The starting design is a nanobody (VHH) modelled against subunit 31 of the Mediator of RNA polymerase II transcription from Coccomyxa. It sits on a largely helical patch of the target, using its three CDR loops and part of its framework. Structures and outcomes here all come from prediction, and none has been checked by experiment.

Target sequence: MAALPDERRRFELELEFINSLANPQYVQWIAQTYGNDTSFLEYLQYLLYWKQPQFAKYIIYPHSLHFLGLLQSPEFRTAVALAPVRELIENQQFFMWQHFRKDRELSHEGSNASADQR

Starting design: EVQLVESGGGLVQPGGSLRLSCAASGGTLGNSAIGWFRQAPGKEREFVAAISKKFGIIAYADSVKGRFTISADNSKNTAYLQMNSLKPEDTAVYYCAKAIRVRRYDWGQGTLVTVSS

The two are predicted to dock like this:
């Protein structure tokens, strides 16, 4: 049965959002901005259905689902949001992913940007 | 409520080293995220470093990366900031903070670090 246009749009919007969680700086910004917002946290919980195999197969970056899982934890949101908001995005580099970026080419940053087009 | 006490500050020559300690009492550091911040005279408090062992998070401000190392020892209920290759611009009061929740912190009283010849 083909998906309805509204369901297809919702699917595409959710997929785009989940793929953006592969960016650690965006995850940090989300935690700082929405880490205490109950409605947003309920939305994150709702998105956990993407971990089911039939939906997870569309996720390009496995770390997106890992970060979605971590964002469910109040302790994680608190930890990743520790830096002051004004220094958040441009000066925050690197918590759990620093070793990958130091050891590899810049192509990994380009991969995160292209996920939004799929 | 956890009380945090910083120590290890002092006067040091440029290029020198200091190790700051942040001891917790009245509670445990446990799995809490711990940060170091600093405030130079006439300036705003700025982020220096953060650690969460539970999530494998370690972060540094660009100005201290490669020179400072944050760590924590749960058996001693203490967090540390190892400061190497100190510069005059590192002169500040250093504070440790325990993150309670997003944008809520328990702060220590601070320890003064002066880097001067």
């Amino acid at each position: 049965m083909a998906a309805l246009p509204d369901e297809r749009r919702r699917f595409e919007l959710e997929l785009e959002f989940i793929n953006s969680l592969a960016n650690p700086q965006y995850v940090q910004w989300i935690a700082q901005t929405y880490g205490n917002d109950t409605s947003f946290l309920e939305y994150l919980q709702y998105l956990l259905y993407w971990k089911q195999p039939q939906f997870a197969k569309y996720i390009i970056y496995p770390h997106s689902l890992h970060f979605l899982g971590l964002l469910q934890s109040p302790e994680f949101r608190t930890a990743v949001a520790l830096a002051p908001v004004r220094e958040l995005i441009e000066n925050q580099q690197f918590f759990m992913w620093q070793h990958f970026r130091k050891d590899r080419e810049l192509s990994h940053e380009g991969s995160n940007a292209s996920a939004d087009q799929r | 409520e956890v009380q945090l006490v910083e120590s290890g500050g002092g006067l040091v020559q440029p290029g020198g080293s200091l190790r700051l300690s942040c001891a917790a009492s009245g509670g445990t550091l446990g799995n809490s995220a711990i940060g170091w911040f600093r405030q130079a005279p006439g300036k705003e408090r700025e982020f220096v470093a953060a650690i969460s062992k539970k999530f494998g998070i370690i972060a540094y401000a660009d100005s201290v990366k490669g020179r400072f190392t944050i760590s924590a020892d749960n058996s001693k209920n203490t967090a540390y900031l190892q400061m190497n290759s100190l510069k005059p611009e590192d002169t500040a009061v250093y504070y440790c903070a325990k993150a309670i929740r997003v944008r809520r912190y328990d702060w220590g009283q601070g320890t003064l670090v002066t880097v001067s010849s």

Numbering runs sequentially along each chain, with no antibody scheme applied. In the binder's CDR2, F55 lies against target L70, E75 and F76, I57 meets target F76, A79, V80 and F95, and K54 forms a salt bridge with target E75. A33 in CDR1 rests on target A79, while V102 in CDR3 sits among target Q32, G35, R77 and A81. Binder F37, A50 and Y105 gather around target L82, and framework F47 covers target A83, P84 and E87. This is the first working design, meaning the best so far, on which each new design is built and against which it is compared.

The first design combines F55Y, R103T and Y105I, and the predicted consequence for complex formation is a large loss. The model cannot place it reliably, so there are no new contacts to read. Tyrosine adds a hydroxyl to a ring lying by the target's nonpolar L70 and F76, and isoleucine removes the ring that covered target L82. Either could be costly, while R103 only grazes target Q32.

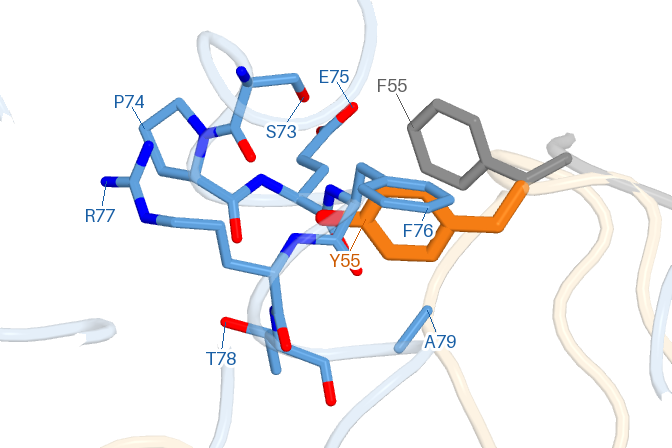
F55Y laid onto the earlier pose near target E75, F76 and A79, with the old side chain gray, the new one orange and target residues blue. These views use one predicted model apiece and draw its polar contacts as dashes; the text counts only contacts that most of the models share.

Per the model, F55L with R101W moves binding sharply downward, leaving no dependable pose. Leucine keeps position 55 hydrophobic but offers target L70 and F76 less surface than a flat ring. In CDR3, tryptophan puts rigid bulk where a flexible arginine only brushes target N36 and T78. The two effects cannot be separated.

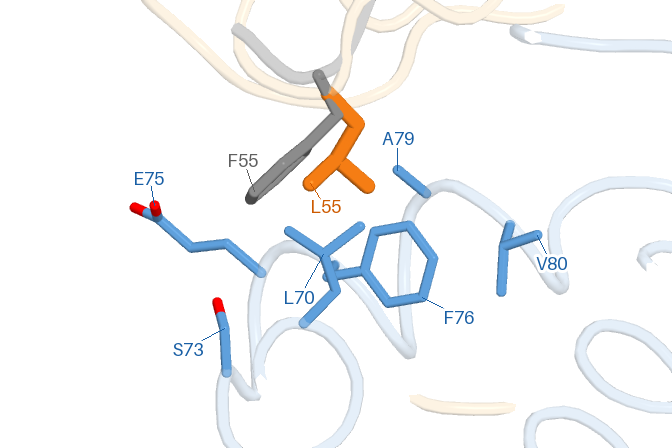
F55L overlaid on the earlier pose, beside target L70, E75 and F76.

The predicted outcome of F55R, R103H and Y105K is a large loss of binding, with the binder's position uncertain. Arginine at 55 could in principle pair with target E75, but together with lysine at 105 it brings charge to spots where aromatic rings covered nonpolar surface. That seems a likelier cause than the change at the peripheral 103.

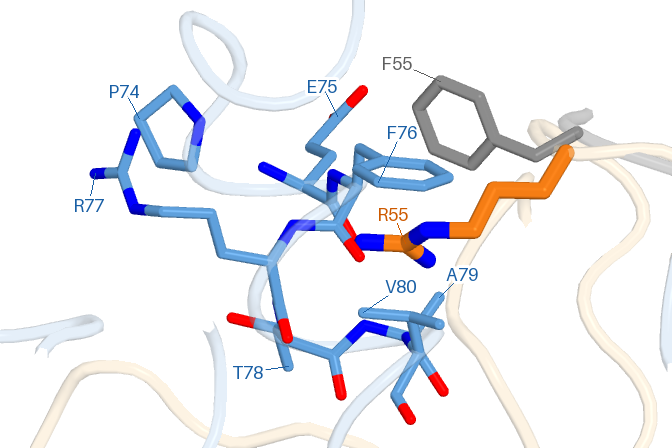
F55R overlaid on the earlier pose, near target E75, F76 and A79.

Once S32G is introduced in CDR1, the nanobody becomes a tighter binder in the model. Neither serine nor glycine holds a steady target contact here, but binder F55 now also reaches target A79. Glycine allows backbone angles that other residues resist, so it may help the neighboring loops settle. S32G joins the working design.

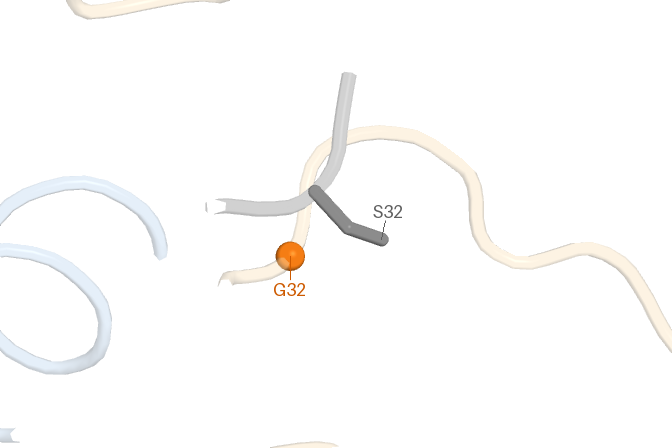
S32G, with no target residue close enough to be drawn.

On this prediction, I34F, F55L and V102F together would make binding far weaker, and no reliable pose emerges. I34 has only a glancing contact with target L82. V102, however, is surrounded by target Q32, G35, R77 and A81 and forms a backbone hydrogen bond with target N36, so a phenyl ring may not fit. The ring at 55 is also lost again.

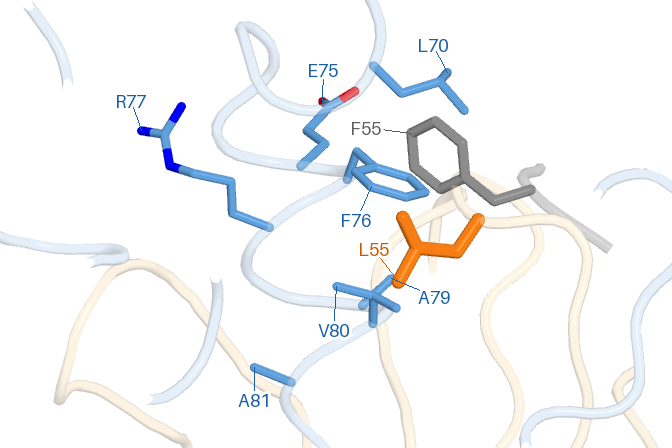
F55L overlaid on the earlier pose, by target L70, F76 and A79.

Setting I34T and A99Y against the working design gives the working design a large advantage in predicted binding. The variant cannot be placed with confidence. Both original residues only skim target L82, with A99 also near target T78, so lost contacts explain little. Tyrosine may crowd the base of CDR3, or threonine may unsettle the packing beneath CDR1.

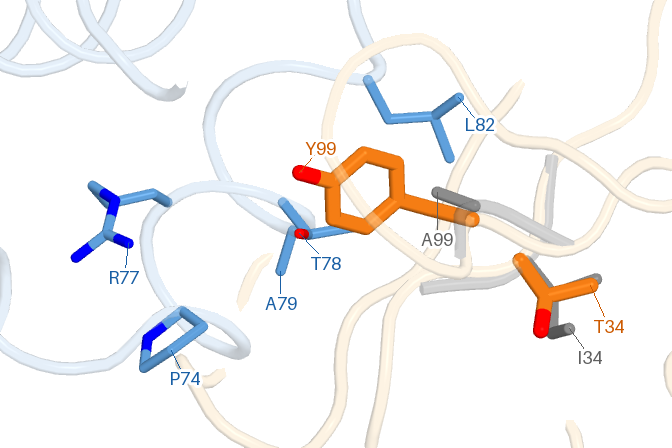
A99Y and I34T overlaid on the earlier pose, near target T78, A79 and L82.

For N31A, A33S and I57D, the computed effect on complex formation is a large loss, with no settled pose. N31 has no steady contact, but A33 rests on target A79 and L82, and I57 on target A79 and V80. A hydroxyl and a carboxylate would give up water there without an obvious hydrogen-bonding partner, which plausibly accounts for the loss.

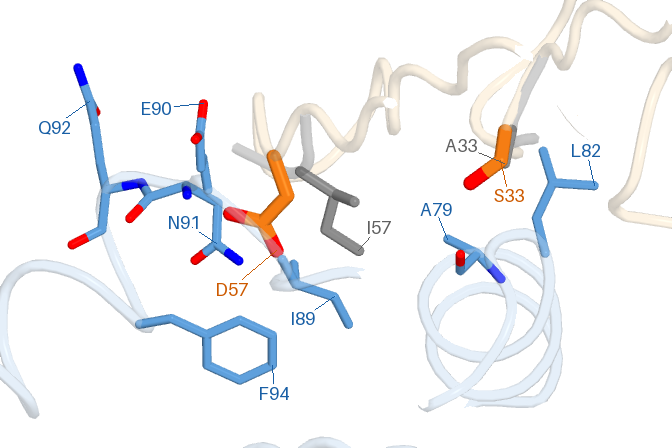
I57D and A33S overlaid on the earlier pose, with target A79, L82 and I89.

With N31K, I58K and A59W, modelled binding moves steeply downward. K31 stays clear of the target, and position 58 trades a backbone hydrogen bond with target E90 for one with N91. W59 spreads over target A79, A83, E87, L88 and N91, far more than alanine touched, but binder I57 loses target A79 and V80. The large ring may displace its neighbor, a reminder that added contact need not improve an interface.

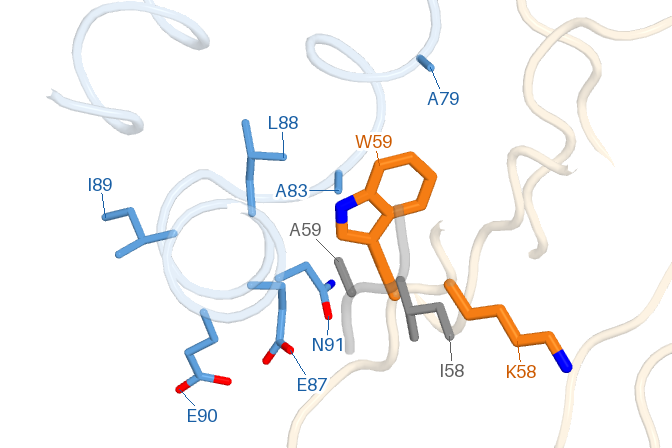
A59W and I58K with target A79, A83, E87, L88 and N91.

The expected result of N31S, A33G and V102G is a large loss of binding, and the model finds no trustworthy placement. The glycines remove the methyl group resting on target A79 and L82 and the valine side chain nestled by target G35, R77 and A81. Empty space and looser loops could both contribute, whereas N31 has no steady contact to lose.

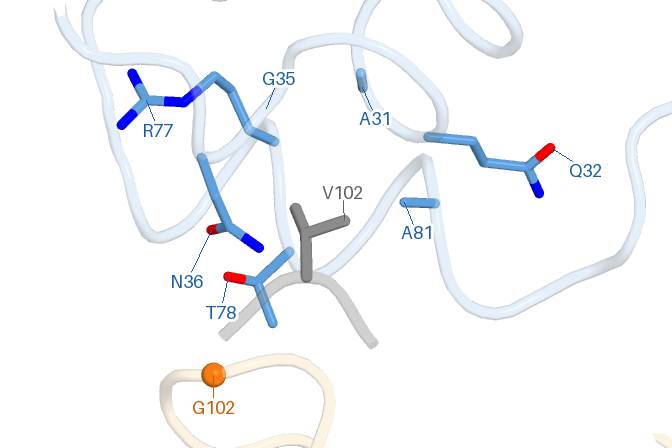
V102G overlaid on the earlier pose, among target G35, N36, R77 and A81.

Once A33V, R101L and R103N are in place, the design is predicted to bind more tightly, in a shifted pose. V33 keeps target A79 and exchanges L82 for T78. L101 lies against target N36, which arginine only brushed, while N103 gives up a hydrogen bond to the backbone of target Q32.

In CDR2, K54 gains packing against target E75, F55 reaches target S73 and I57 reaches target V85. In the framework, F37 leaves target L82 and F47 leaves target A83 and E87. The gain may come from this reseating as a whole, and no single mutation can be credited. All three enter the working design.

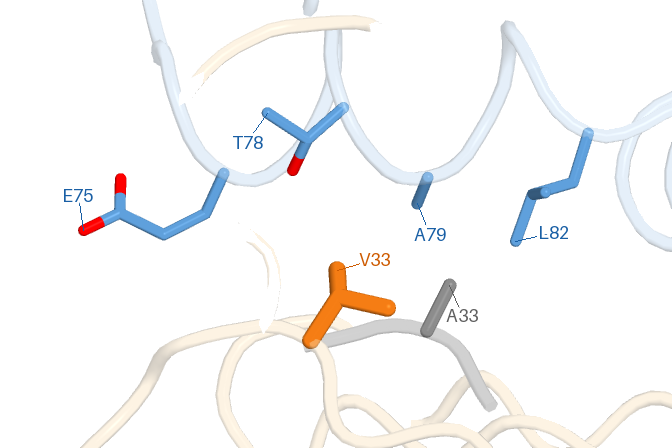
A33V with target E75, T78, A79 and L82.

According to the prediction, N31S with L101E would make binding essentially no different. Serine grazes target E75 just as asparagine does, and glutamate lies against target N36 as leucine does. That contact apparently does not require a hydrophobic side chain. The working design stays as it is.

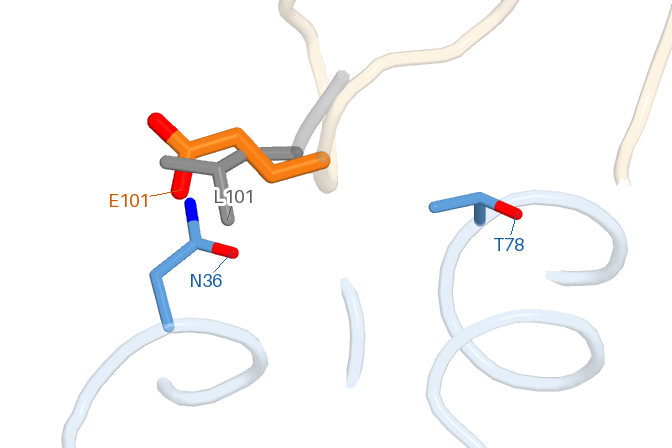
L101E beside target N36 and T78.

In a comparison of A99M plus L101P with the working design, predicted binding strongly favors the working design. M99 keeps target T78 and adds L82, while P101 moves from target N36 to P74. Meanwhile V102 loses its backbone hydrogen bond to target N36 and its contact with target R77, and K54 loses its packing against target E75. Proline's constrained backbone or methionine's bulk may pull CDR3 out of its seat.

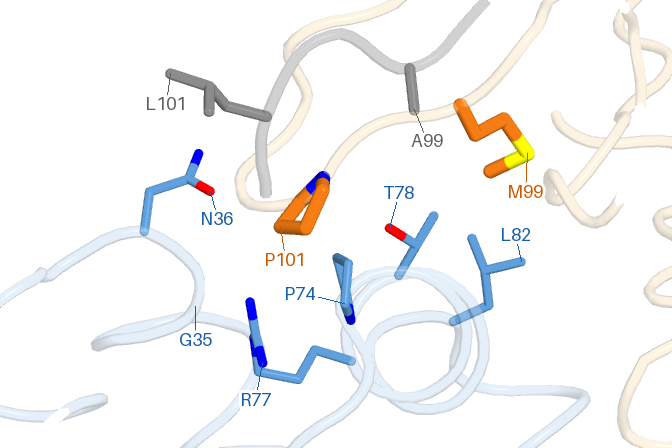
L101P and A99M near target N36, P74, T78 and L82.

For N31S alone, the modelled consequence for complex formation is no real difference. Both small polar side chains barely reach target E75, which fits a position at the rim of the interface. The mutation is not kept.

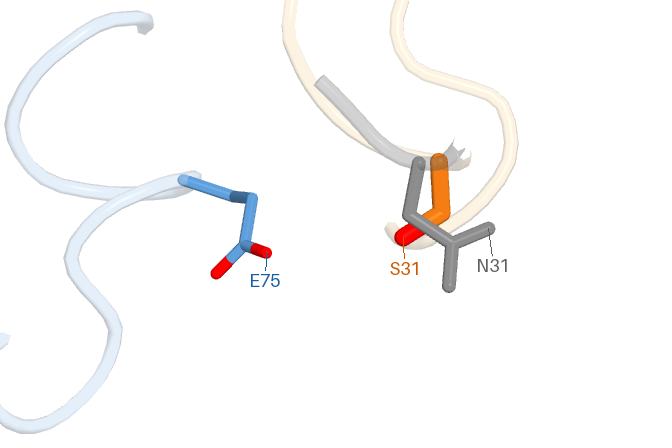
N31S next to target E75.

Per the model, N31S together with I100D moves binding upward. I100 has no steady contact, and D100 only skims target P74, E75 and T78. The larger changes lie elsewhere: the G32 backbone and binder S52 both form hydrogen bonds with target E75, and S52 also packs against it. In exchange, the K54 salt bridge goes, as do the contacts of A99 with target T78 and L101 with target N36.

Since N31S alone is neutral, I100D is the likely driver. An acid near a glutamate offers no direct attraction, so it probably acts by rearranging the loops. Both mutations pass into the working design.

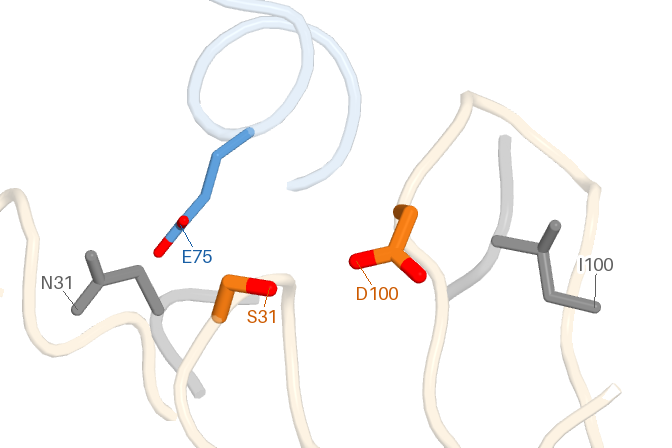
I100D and N31S near target E75.

The computed outcome of V102Q is a large loss of binding, with no reliable pose. Valine sits against target A31, G35 and R77 while its backbone forms hydrogen bonds with target N36 and T78. Glutamine is longer, polar and unbranched, and probably cannot fill that niche while keeping the backbone in place. As a lone mutation, it ties the loss directly to position 102.

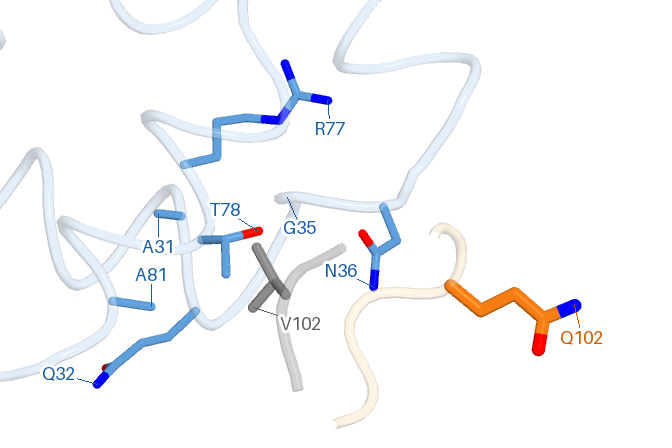
V102Q overlaid on the earlier pose, among target A31, G35, N36, R77 and T78.

Once F55V, D100W and Y105E are introduced, the nanobody becomes a far weaker binder in the model, which cannot place it reliably. Valine is probably too short to span target L70, S73, E75 and F76 as phenylalanine does. Tryptophan also undoes the aspartate linked to the previous gain, and glutamate brings charge near target T78 and L82, which Y105 now only brushes. Any of these could contribute.

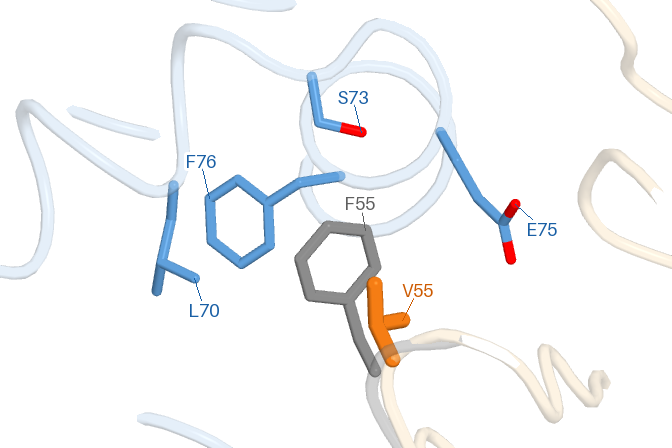
F55V overlaid on the earlier pose, by target L70, S73, E75 and F76.

The best design overall carries N31S, S32G, A33V, I100D, R101L and R103N. Its interface is modelled with confidence, and its predicted binding is far better than that of the starting design.

Final design: EVQLVESGGGLVQPGGSLRLSCAASGGTLGSGVIGWFRQAPGKEREFVAAISKKFGIIAYADSVKGRFTISADNSKNTAYLQMNSLKPEDTAVYYCAKADLVNRYDWGQGTLVTVSS

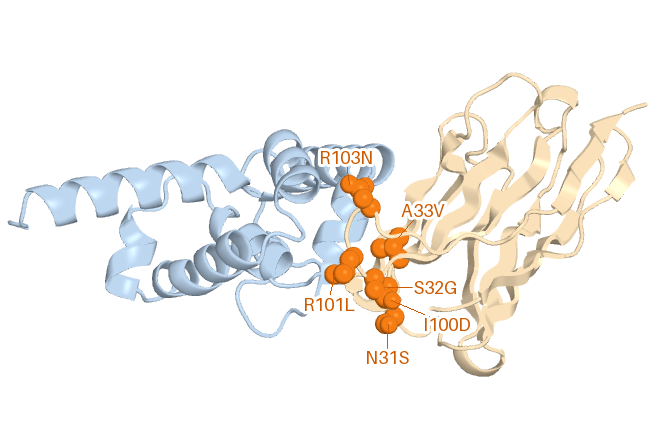
The whole final complex, with the target pale blue, the binder pale orange and side chains that differ from the start as orange spheres.

The predictions favor a binder that combines hydrogen bonds to target E75 with closely fitted nonpolar contacts around it. The G32 backbone and S52 supply those bonds, with K54 alongside, and the salt bridge appears dispensable. The clearest side-chain preference is for compact, branched valine at binder position 102, whose backbone bonds to target N36 and T78. Phenylalanine is favored at 55, over target L70 and F76, although every replacement there came with other mutations. V33 covers target T78 and A79, while F47, I57 and A59 provide a hydrophobic surface for target P84 and V85.

Glycine at binder position 32 and aspartate at 100 seem to help through loop shape. Position 31 accepts asparagine or serine, and 101 accepts leucine or glutamate. The predictions argue most directly against a longer polar residue at 102. Less certainly, since these were tested only in combination, they disfavor losing F55, putting polar groups at 33 or 57, adding bulk at 59 or 99, and placing proline at 101.